# Reading an antibody interface on a Deinococcus soli response regulator

The starting design is an antibody Fv, with chains VH and VL, that has no reliably modelled position on its target. That target is a response regulator transcription factor from Deinococcus soli, possibly just one domain of it.

Starting design: VH: DVQLQESGPSLVKPSQTLSLTCSVTGDSISKGHWSWIRKFPGNRLEYMGYVQNEGYIYYNPSLKSRISITRDTSKNQYYLDLNSVTTEDTATYYCANTGLKYWGQGTLVTVSA VL: DIVLTQSPATLSVTPGNSVSLSCRASQSISENLHWYQQKSHESPRLLIKYADDLKSGIPSRFRGRGRGTRFRLSINSVETEDFGMYFCQQDATNPYTFGGGTKLEIK

Target: MTTPTPCPACAARDVVRAAAQAKIAHLTPRQLDIARLIAQGKRNLQISLELDIGEKTVRNITAQIYAELNLNTRTELGRLVWEAE

Backbone model:
């Protein structure tokens, strides 16, 4: 007799969260902070002001994030970040 | 305004565990990324490791079998444990945010018999 | 590990003159190079982020440049408060590493 899982929907969300967390785990702390602000819809100037870094730096790190995650769109990044939450 | 302060013993015997506490004020440690750095005699700096705001931890491979970084968000503190120390672990230890904008004052830990 | 080589090890300068400090990376780190100042008995102080991004509150006589493997920190018209150790640091690849430092001292 196998024991049933306590909450299949809860278990499914945990699996998705763990997979998303694994995908972003190799980002640097700064890359992760920027990825979250992008997922919130913040523009480069807003991110620049919130993190006290230049807009050029925001653009360069953003390009690194998309390259490292092999993503092409803000929607893809936003989904990944929200799933890891 | 974020402030960090190291605390712990200044003298540790070889083979023991070096344990330090970083107390953070001015922001919640659950929102940031937090690091331990040490400076050896002779001005060599080493980035020991860090903990990210979601709990992911990175350890410098040179220390991986000996180092542990943990945190207690209810006390707004994070910790360094360095096991099996030798005299080569004598250094000034700093806590800092991972971007190294905010630093503690540093605490000298001497490992001596 | 990425090795950061700073030169010169020591730089003697008369206040009012300008200096340039070098940091060379063993492989490309793009612009992920940061500069710190450390005076005797003090904690390091961040001066420049990401090669050329001057931290708020740091005097404009400090300027960074470089990309890839070669980076420089310039100080125009050195003031007496500028003497001390200068370190570069990379966060492109774990483990993050520091350069060996340049000591800026009064001539």
């Amino acid at each position: 007799m196998t024991t049933p899982t306590p909450c299949p929907a809860c278990a499914a969300r945990d699996v998705v969260r763990a997979a998303a967390q694994a995908k972003i785990a190799h980002l640097t702390p700064r890359q992760l902070d920027i990825a979250r602000l992008i997922a919130q819809g913040k523009r480069n100037l807003q991110i620049s002001l919130e993190l006290d870094i230049g807009e050029k730096t925001v653009r360069n790190i953003t390009a690194q994030i998309y390259a490292e995650l092999n993503l092409n769109t803000r929607t893809e990044l936003g989904r990944l970040v929200w799933e890891a939450e | 305004d974020v402030q960090l302060q190291e605390s712990g013993p200044s003298l540790v015997k070889p083979s023991q565990t070096l344990s330090l506490t970083c107390s953070v004020t001015g922001d919640s440690i659950s929102k940031g990324h937090w690091s331990w750095i040490r400076k050896f005699p002779g001005n060599r700096l080493e980035y020991m490791g860090y903990v990210q705001n979601e709990g992911y931890i990175y350890y410098n491979p040179s220390l991986k079998s000996r180092i542990s970084i943990t945190r207690d968000t209810s006390k707004n503190q994070y910790y360094l444990d360095l096991n099996s120390v030798t005299t080569e672990d004598t250094a000034t230890y700093y806590c800092a945010n991972t971007g190294l904008k905010y630093w503690g004052q540093g605490t000298l830990v001497t490992v001596s018999a | 590990d990425i090795v950061l080589t700073q030169s010169p090890a020591t730089l003697s300068v008369t206040p009012g003159n300008s200096v340039s400090l070098s940091c060379r990376a063993s492989q490309s780190i793009s612009e992920n190079l940061h500069w710190y100042q450390q005076k005797s008995h003090e904690s390091p102080r961040l001066l420049i982020k990401y090669a050329d991004d001057l931290k708020s509150g740091i005097p404009s006589r400090f300027r960074g440049r470089g990309r890839g493997t070669r980076f420089r920190l310039s100080i125009n018209s050195v003031e007496t408060e500028d003497f001390g150790m200068y370190f570069c640091q990379q966060d492109a690849t774990n483990p993050y590493t520091f350069g060996g430092g340049t000591k800026l001292e009064i001539k």

Every structure and outcome here comes from computational prediction, and none from a laboratory measurement. Residues are numbered sequentially along each chain, not by an antibody scheme. Each variant is built on and compared with the baseline, the best design so far.

## 1. VL T93R and Y96L

What happens when CDR-L3 takes two changes, VL T93R and Y96L? Predicted binding is stronger, and this variant becomes the baseline.

The Fv now has a defined placement, with VL Leu96 packed against target Thr28 and VL Arg93 just brushing it. Leucine may fit where tyrosine is too bulky, but with no dependable starting contacts and two changes at once, neither can take the credit.

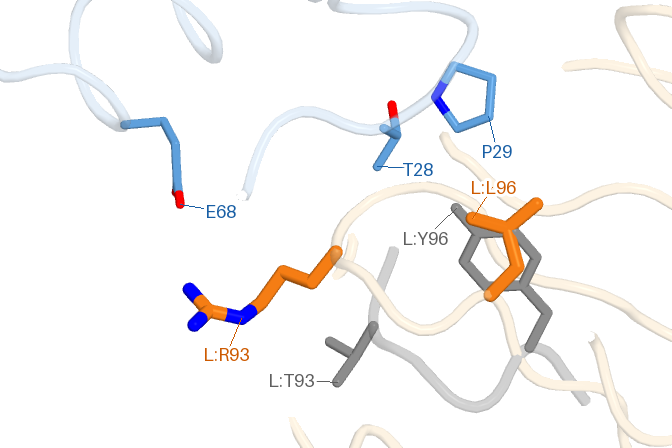
VL T93R and Y96L near target Thr28, Pro29 and Glu68, with old side chains gray, new ones orange and target residues blue. Here and below, any dashes link polar atoms that lie close in one sampled model; the text counts only contacts that most of the models share.

## 2. VH H33F and Q52Y

How does the complex respond to VH H33F in CDR-H1 and Q52Y in CDR-H2? Predicted affinity is about the same, so the baseline stays.

VH His33 packs against target Pro29 and Asp33 and hydrogen-bonds to the aspartate. Phenylalanine gives up that bond but extends the packing to target Leu32. VH Gln52 only grazes the target, whereas tyrosine rests against target Arg36 and hydrogen-bonds to it. The gains and the loss may cancel.

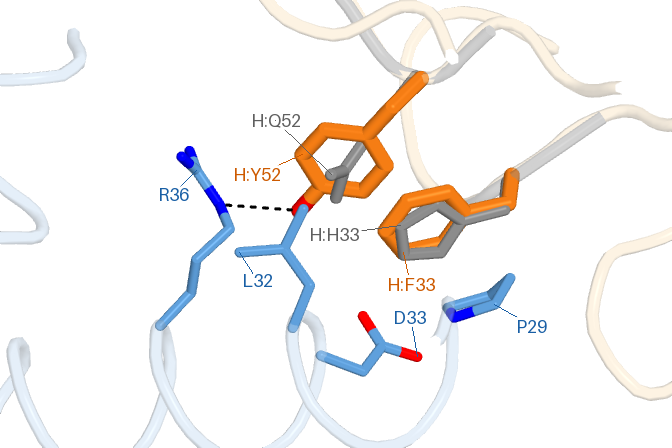
VH H33F and Q52Y beside target Pro29, Leu32, Asp33 and Arg36.

## 3. VH Y56H

Does a smaller ring in CDR-H2, VH Y56H, make a difference? Computed binding holds level, and the change is not kept.

VH Tyr56 lies against target Ile24, Leu32 and Arg36, while histidine scarcely reaches Arg36. VL Asn94 also loses its bond to the backbone of target His26. New packing of VH Asn53 against target Arg36 may compensate, though the contacts do not fully explain the tie.

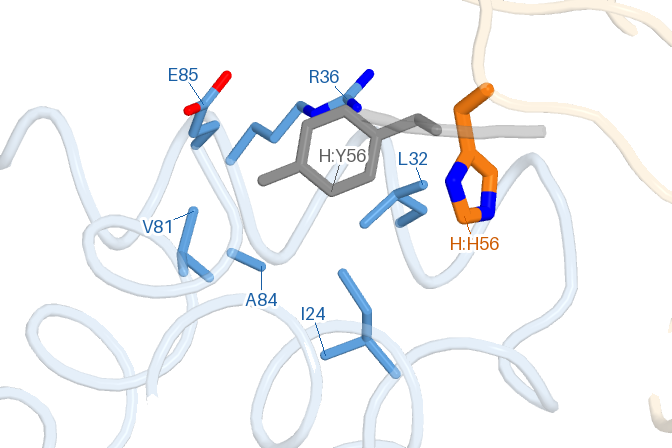
VH Y56H among target Ile24, Leu32, Arg36 and Glu85.

## 4. VL D91Q and N94L

What follows from VL D91Q and N94L, both in CDR-L3? Predicted binding is far weaker, and the baseline stands.

In the baseline, the backbone of VL Asp91 hydrogen-bonds to target Thr28. VL Asn94 packs against that threonine and bonds to the backbone of target His26 and Leu27. The variant cannot be placed with confidence. A leucine side chain forms no hydrogen bonds, which is a plausible cause, but D91Q may contribute.

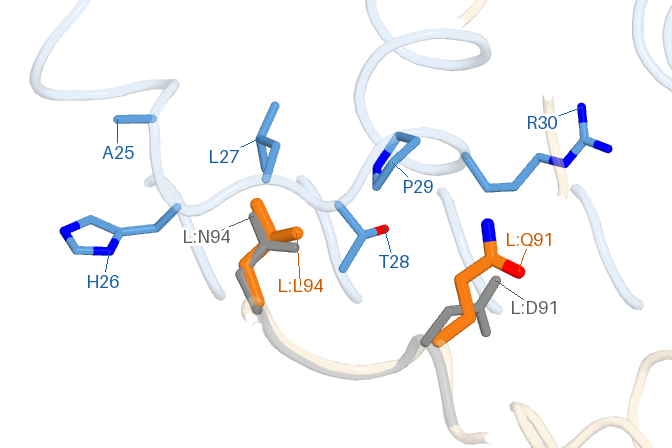
VL D91Q and N94L, laid onto the baseline's pose, near target His26, Leu27, Thr28 and Arg30.

## 5. VL K49R

What if the framework change VL K49R swaps one positive residue for another? Predicted affinity hardly moves, and lysine stays.

VL Lys49 makes a salt bridge with target Asp52 and a hydrogen bond to its backbone. Arginine keeps only the hydrogen bond, which suggests that this particular salt bridge adds little.

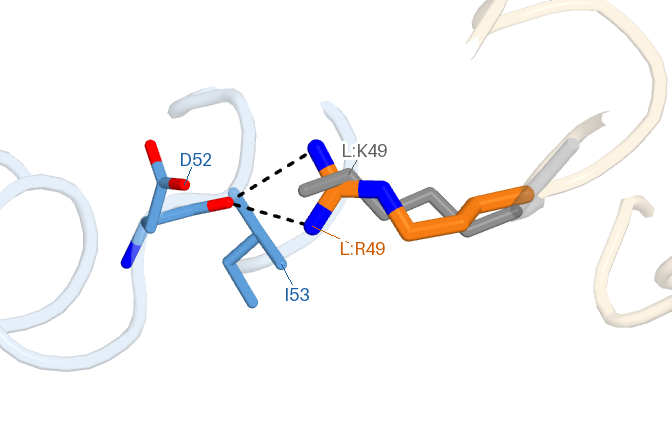
VL K49R next to target Asp52 and Ile53.

## 6. VL N94P

How does proline fare in CDR-L3, as VL N94P? It is predicted to weaken binding and is set aside.

VL Asn94 holds the target loop at His26, Leu27 and Thr28, whereas the proline variant has no trustworthy pose. Proline cannot donate a hydrogen bond and restricts its own backbone, and either property could disturb the meeting of these loops.

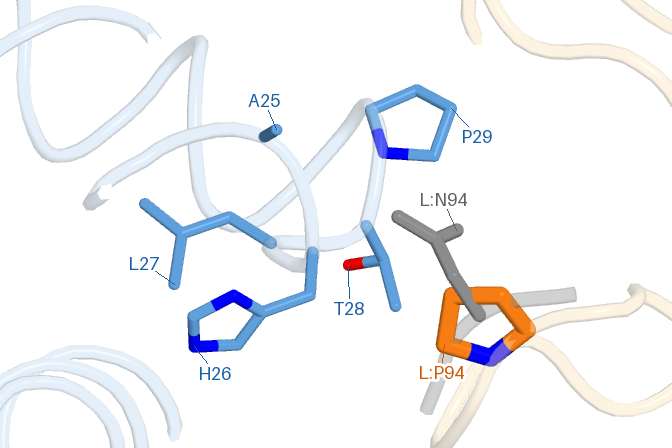
VL N94P by the target stretch from Ala25 to Pro29.

## 7. VL A92F

What does a larger side chain do in CDR-L3, with VL A92F? Computed binding goes up, and the change joins the baseline.

VL Ala92 makes only glancing contact with target Thr28 and Gln31. Phenylalanine packs against Gln64 on a target helix. The broad surface of the ring apparently outweighs the loss of the bond between the VL Asp91 backbone and target Thr28.

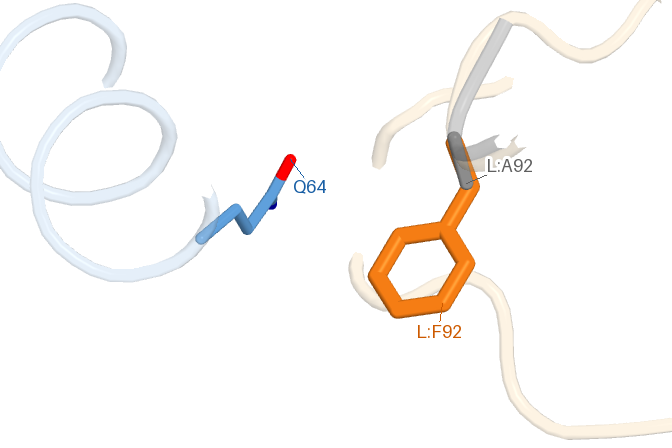
VL A92F beside target Gln64.

## 8. VL E31R and N32T

Where do VL E31R and N32T, neighbours in CDR-L1, take the design? Predicted affinity is lower, so neither is carried forward.

VL Glu31 forms a salt bridge with target Lys56, while arginine, sharing the lysine's charge, finds no lasting partner. VL Asn32 hydrogen-bonds to target Gln64, which threonine merely skims. Elsewhere, the VL Phe92 backbone gains a bond to target Gln31, and VL Arg93 a salt bridge with target Glu68. These gains seem insufficient, and the cost cannot be assigned to either change alone.

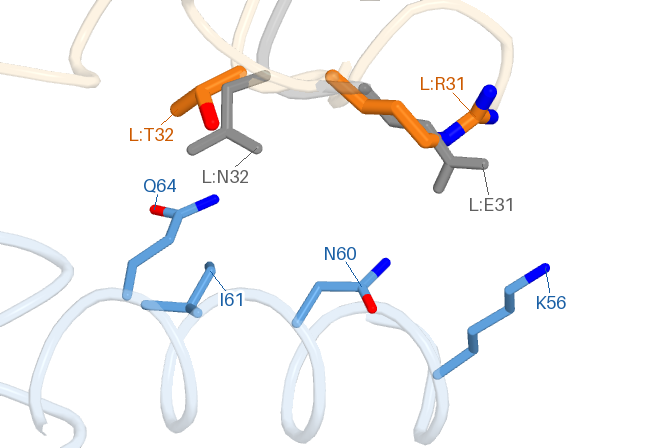
VL E31R and N32T facing target Lys56, Asn60, Ile61 and Gln64.

## 9. VL N32Y

And VL N32Y on its own? It is predicted to destabilize the complex greatly, and the baseline keeps asparagine.

Tyrosine trades the bond to target Gln64 for bonds to the backbone of target Asn60 and Ile61, plus packing against Ile61. The VL Phe92 backbone now bonds to target Gln64 and VL Arg93 pairs with target Glu68, while VL Glu31 loses target Lys56. Such reshuffling hints that the ring displaces its surroundings, although the contacts alone do not explain so large a drop.

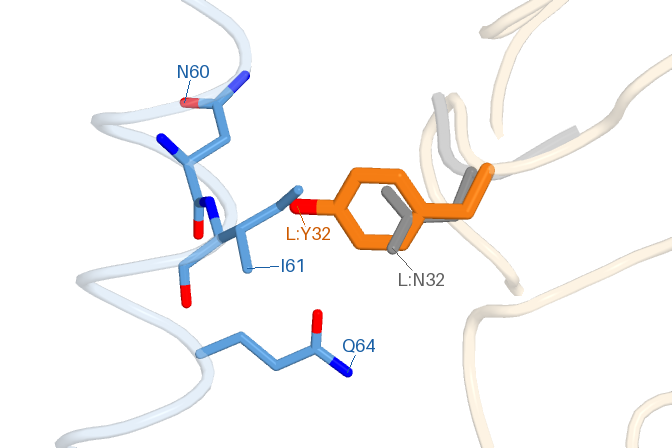
VL N32Y with target Asn60, Ile61 and Gln64.

## 10. VH G55V

What comes of giving a CDR-H2 glycine a side chain, through VH G55V? The change is predicted to strengthen binding, and the variant is the new baseline.

VH Gly55 has no consistent contact, but valine packs against target Gln21. Its neighbours gain too: VH Tyr50 packs against target Leu32, VH Gln52 hydrogen-bonds to target Asp33, and VH Tyr56 to target Glu85. Branched valine is less flexible than glycine, so it may settle the whole loop as well as adding surface.

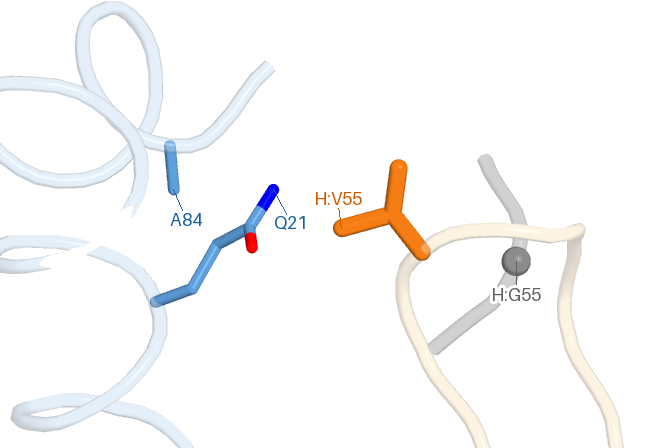
VH G55V near target Gln21 and Ala84.

## 11. VL Y50P and N94D

How do VL Y50P in CDR-L2 and N94D in CDR-L3 act together? Computed binding goes down sharply, and both are dropped.

VL Tyr50 hydrogen-bonds to target Arg30 and covers target Ile53, Thr57 and Ile61, while VL Asn94 bonds to the target's loop backbone. With both replaced, the placement becomes uncertain. Proline lacks tyrosine's reach and hydroxyl, and aspartate lacks asparagine's hydrogen-bond donor, so either could be responsible.

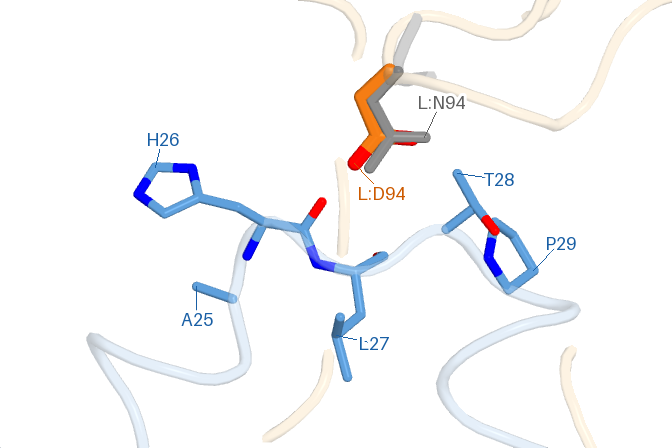
VL N94D alongside target Ala25 through Pro29.

## 12. VL E31L

Suppose VL E31L puts a nonpolar residue in CDR-L1: what then? Predicted binding is essentially unchanged, and so the baseline remains.

VL Glu31 has a salt bridge with target Lys56 and a hydrogen bond to target Asn60, whereas leucine only brushes Asn60. Charged groups must shed water to pair, which may leave little net gain here. The drop in variant 8 therefore probably involves more than losing this bridge.

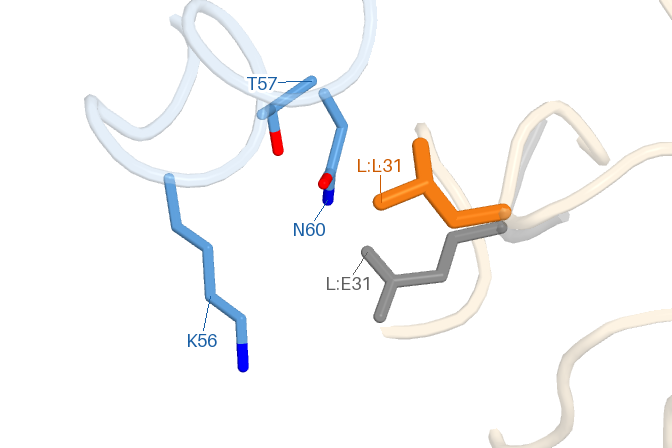
VL E31L near target Lys56, Thr57 and Asn60.

## 13. VL N94Y

What does an aromatic residue bring in VL N94Y? Predicted affinity is much lower, and asparagine stays.

Tyrosine packs along target His26 through Pro29 and retains a bond to the Leu27 backbone, but loses the one to His26. VL Lys49 gains packing against target Ile53. Across the interface, VH Tyr50 and Gln52 lose their packing against target Leu32, and Gln52 its bond to target Asp33. The larger residue may shift the Fv, adding local contact at the expense of VH.

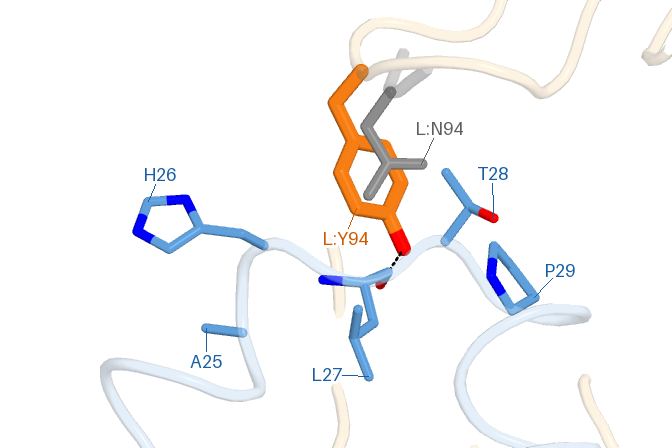
VL N94Y with target His26, Leu27, Thr28 and Pro29.

## 14. VH Y56L and VL D91N

What about one change in each chain, VH Y56L and VL D91N? The pair is predicted to weaken binding greatly and is not adopted.

VH Tyr56 packs against target Ile24, Leu32, Arg36 and Glu85 and bonds to Glu85, while leucine retains only Ile24. VH Gln52 also loses its bond to target Asp33. VL Asn91 gains a backbone bond to target Thr28, which aspartate only grazes, and VL Lys49 meets target Ile53. The lost VH contacts are a plausible cause, but histidine is tolerated at VH 56 in an earlier baseline, so D91N cannot be excluded.

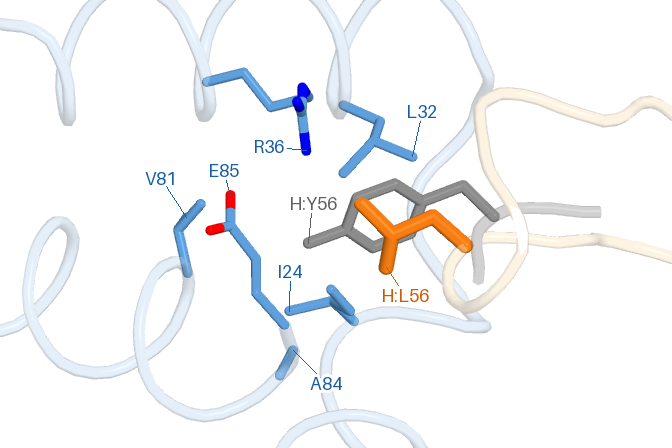
VH Y56L amid target Ile24, Leu32, Arg36 and Glu85.

## 15. VL Y50K and D91E

How do two charged replacements, VL Y50K and D91E, turn out? Predicted binding is far weaker, leaving the baseline in place.

No reliable pose emerges. Lysine would replace the ring that covers target Ile53, Thr57 and Ile61 and could be repelled by target Arg30. VL Asp91 has only faint contact with target Thr28 and Arg30, yet its replacement may matter too.

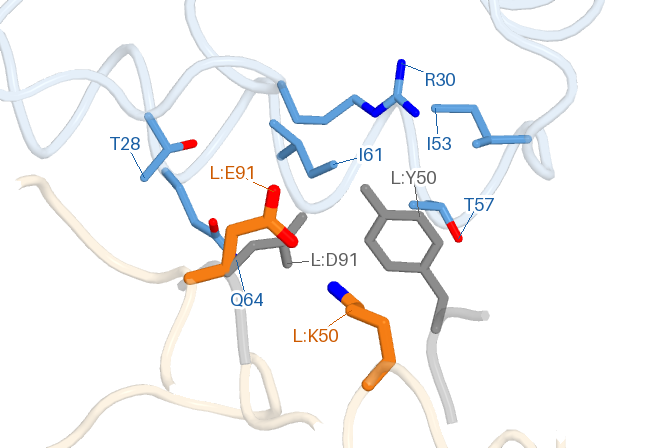
VL Y50K and D91E near target Thr28, Arg30, Ile53, Thr57 and Ile61.

## The resulting design and what the target wants

The best design overall is variant 10, carrying VH G55V and VL A92F, T93R and Y96L. Its predicted binding is far stronger than that of the start, and its interface is modelled with moderate confidence.

Final design: VH: DVQLQESGPSLVKPSQTLSLTCSVTGDSISKGHWSWIRKFPGNRLEYMGYVQNEVYIYYNPSLKSRISITRDTSKNQYYLDLNSVTTEDTATYYCANTGLKYWGQGTLVTVSA VL: DIVLTQSPATLSVTPGNSVSLSCRASQSISENLHWYQQKSHESPRLLIKYADDLKSGIPSRFRGRGRGTRFRLSINSVETEDFGMYFCQQDFRNPLTFGGGTKLEIK

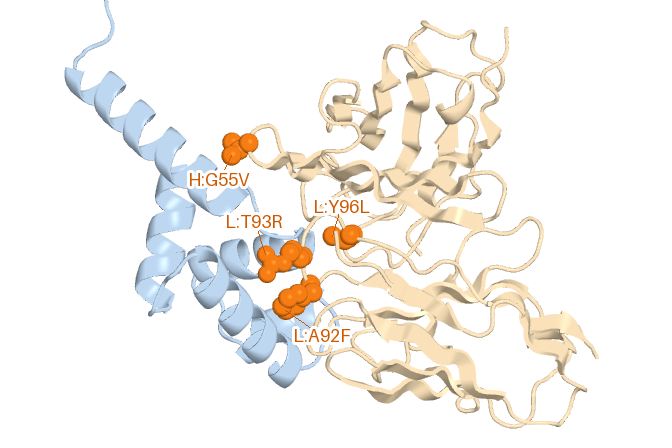
The whole final complex, with the target pale blue, the binder pale orange and side chains that differ from the start as orange spheres.

The predictions most clearly favor small amides at two positions: VL Asn94 against the backbone of target His26 and Leu27, and VL Asn32 against target Gln64. They disfavor tyrosine at either, despite its added contacts, and proline at VL 94.

They also favor nonpolar packing, with VL Phe92 on target Gln64 and VH Val55 on target Gln21. VL Leu96, which ends up on target Pro29, is supported only together with VL Arg93.

VL Tyr50 and VH Tyr56 combine broad packing on the target's helices with hydrogen bonds. Both look worth keeping, as does VL Asp91, though that evidence comes from paired changes. There is more freedom at VH 33 and 52, near target Asp33 and Arg36, and the salt bridges of VL Glu31 and Lys49 each appear dispensable. The bridge from VH Lys101 to target Asp52 is untested. Overall, the predictions favor adding bulk where a small residue makes little contact, and avoiding it where an asparagine already hydrogen-bonds to the target.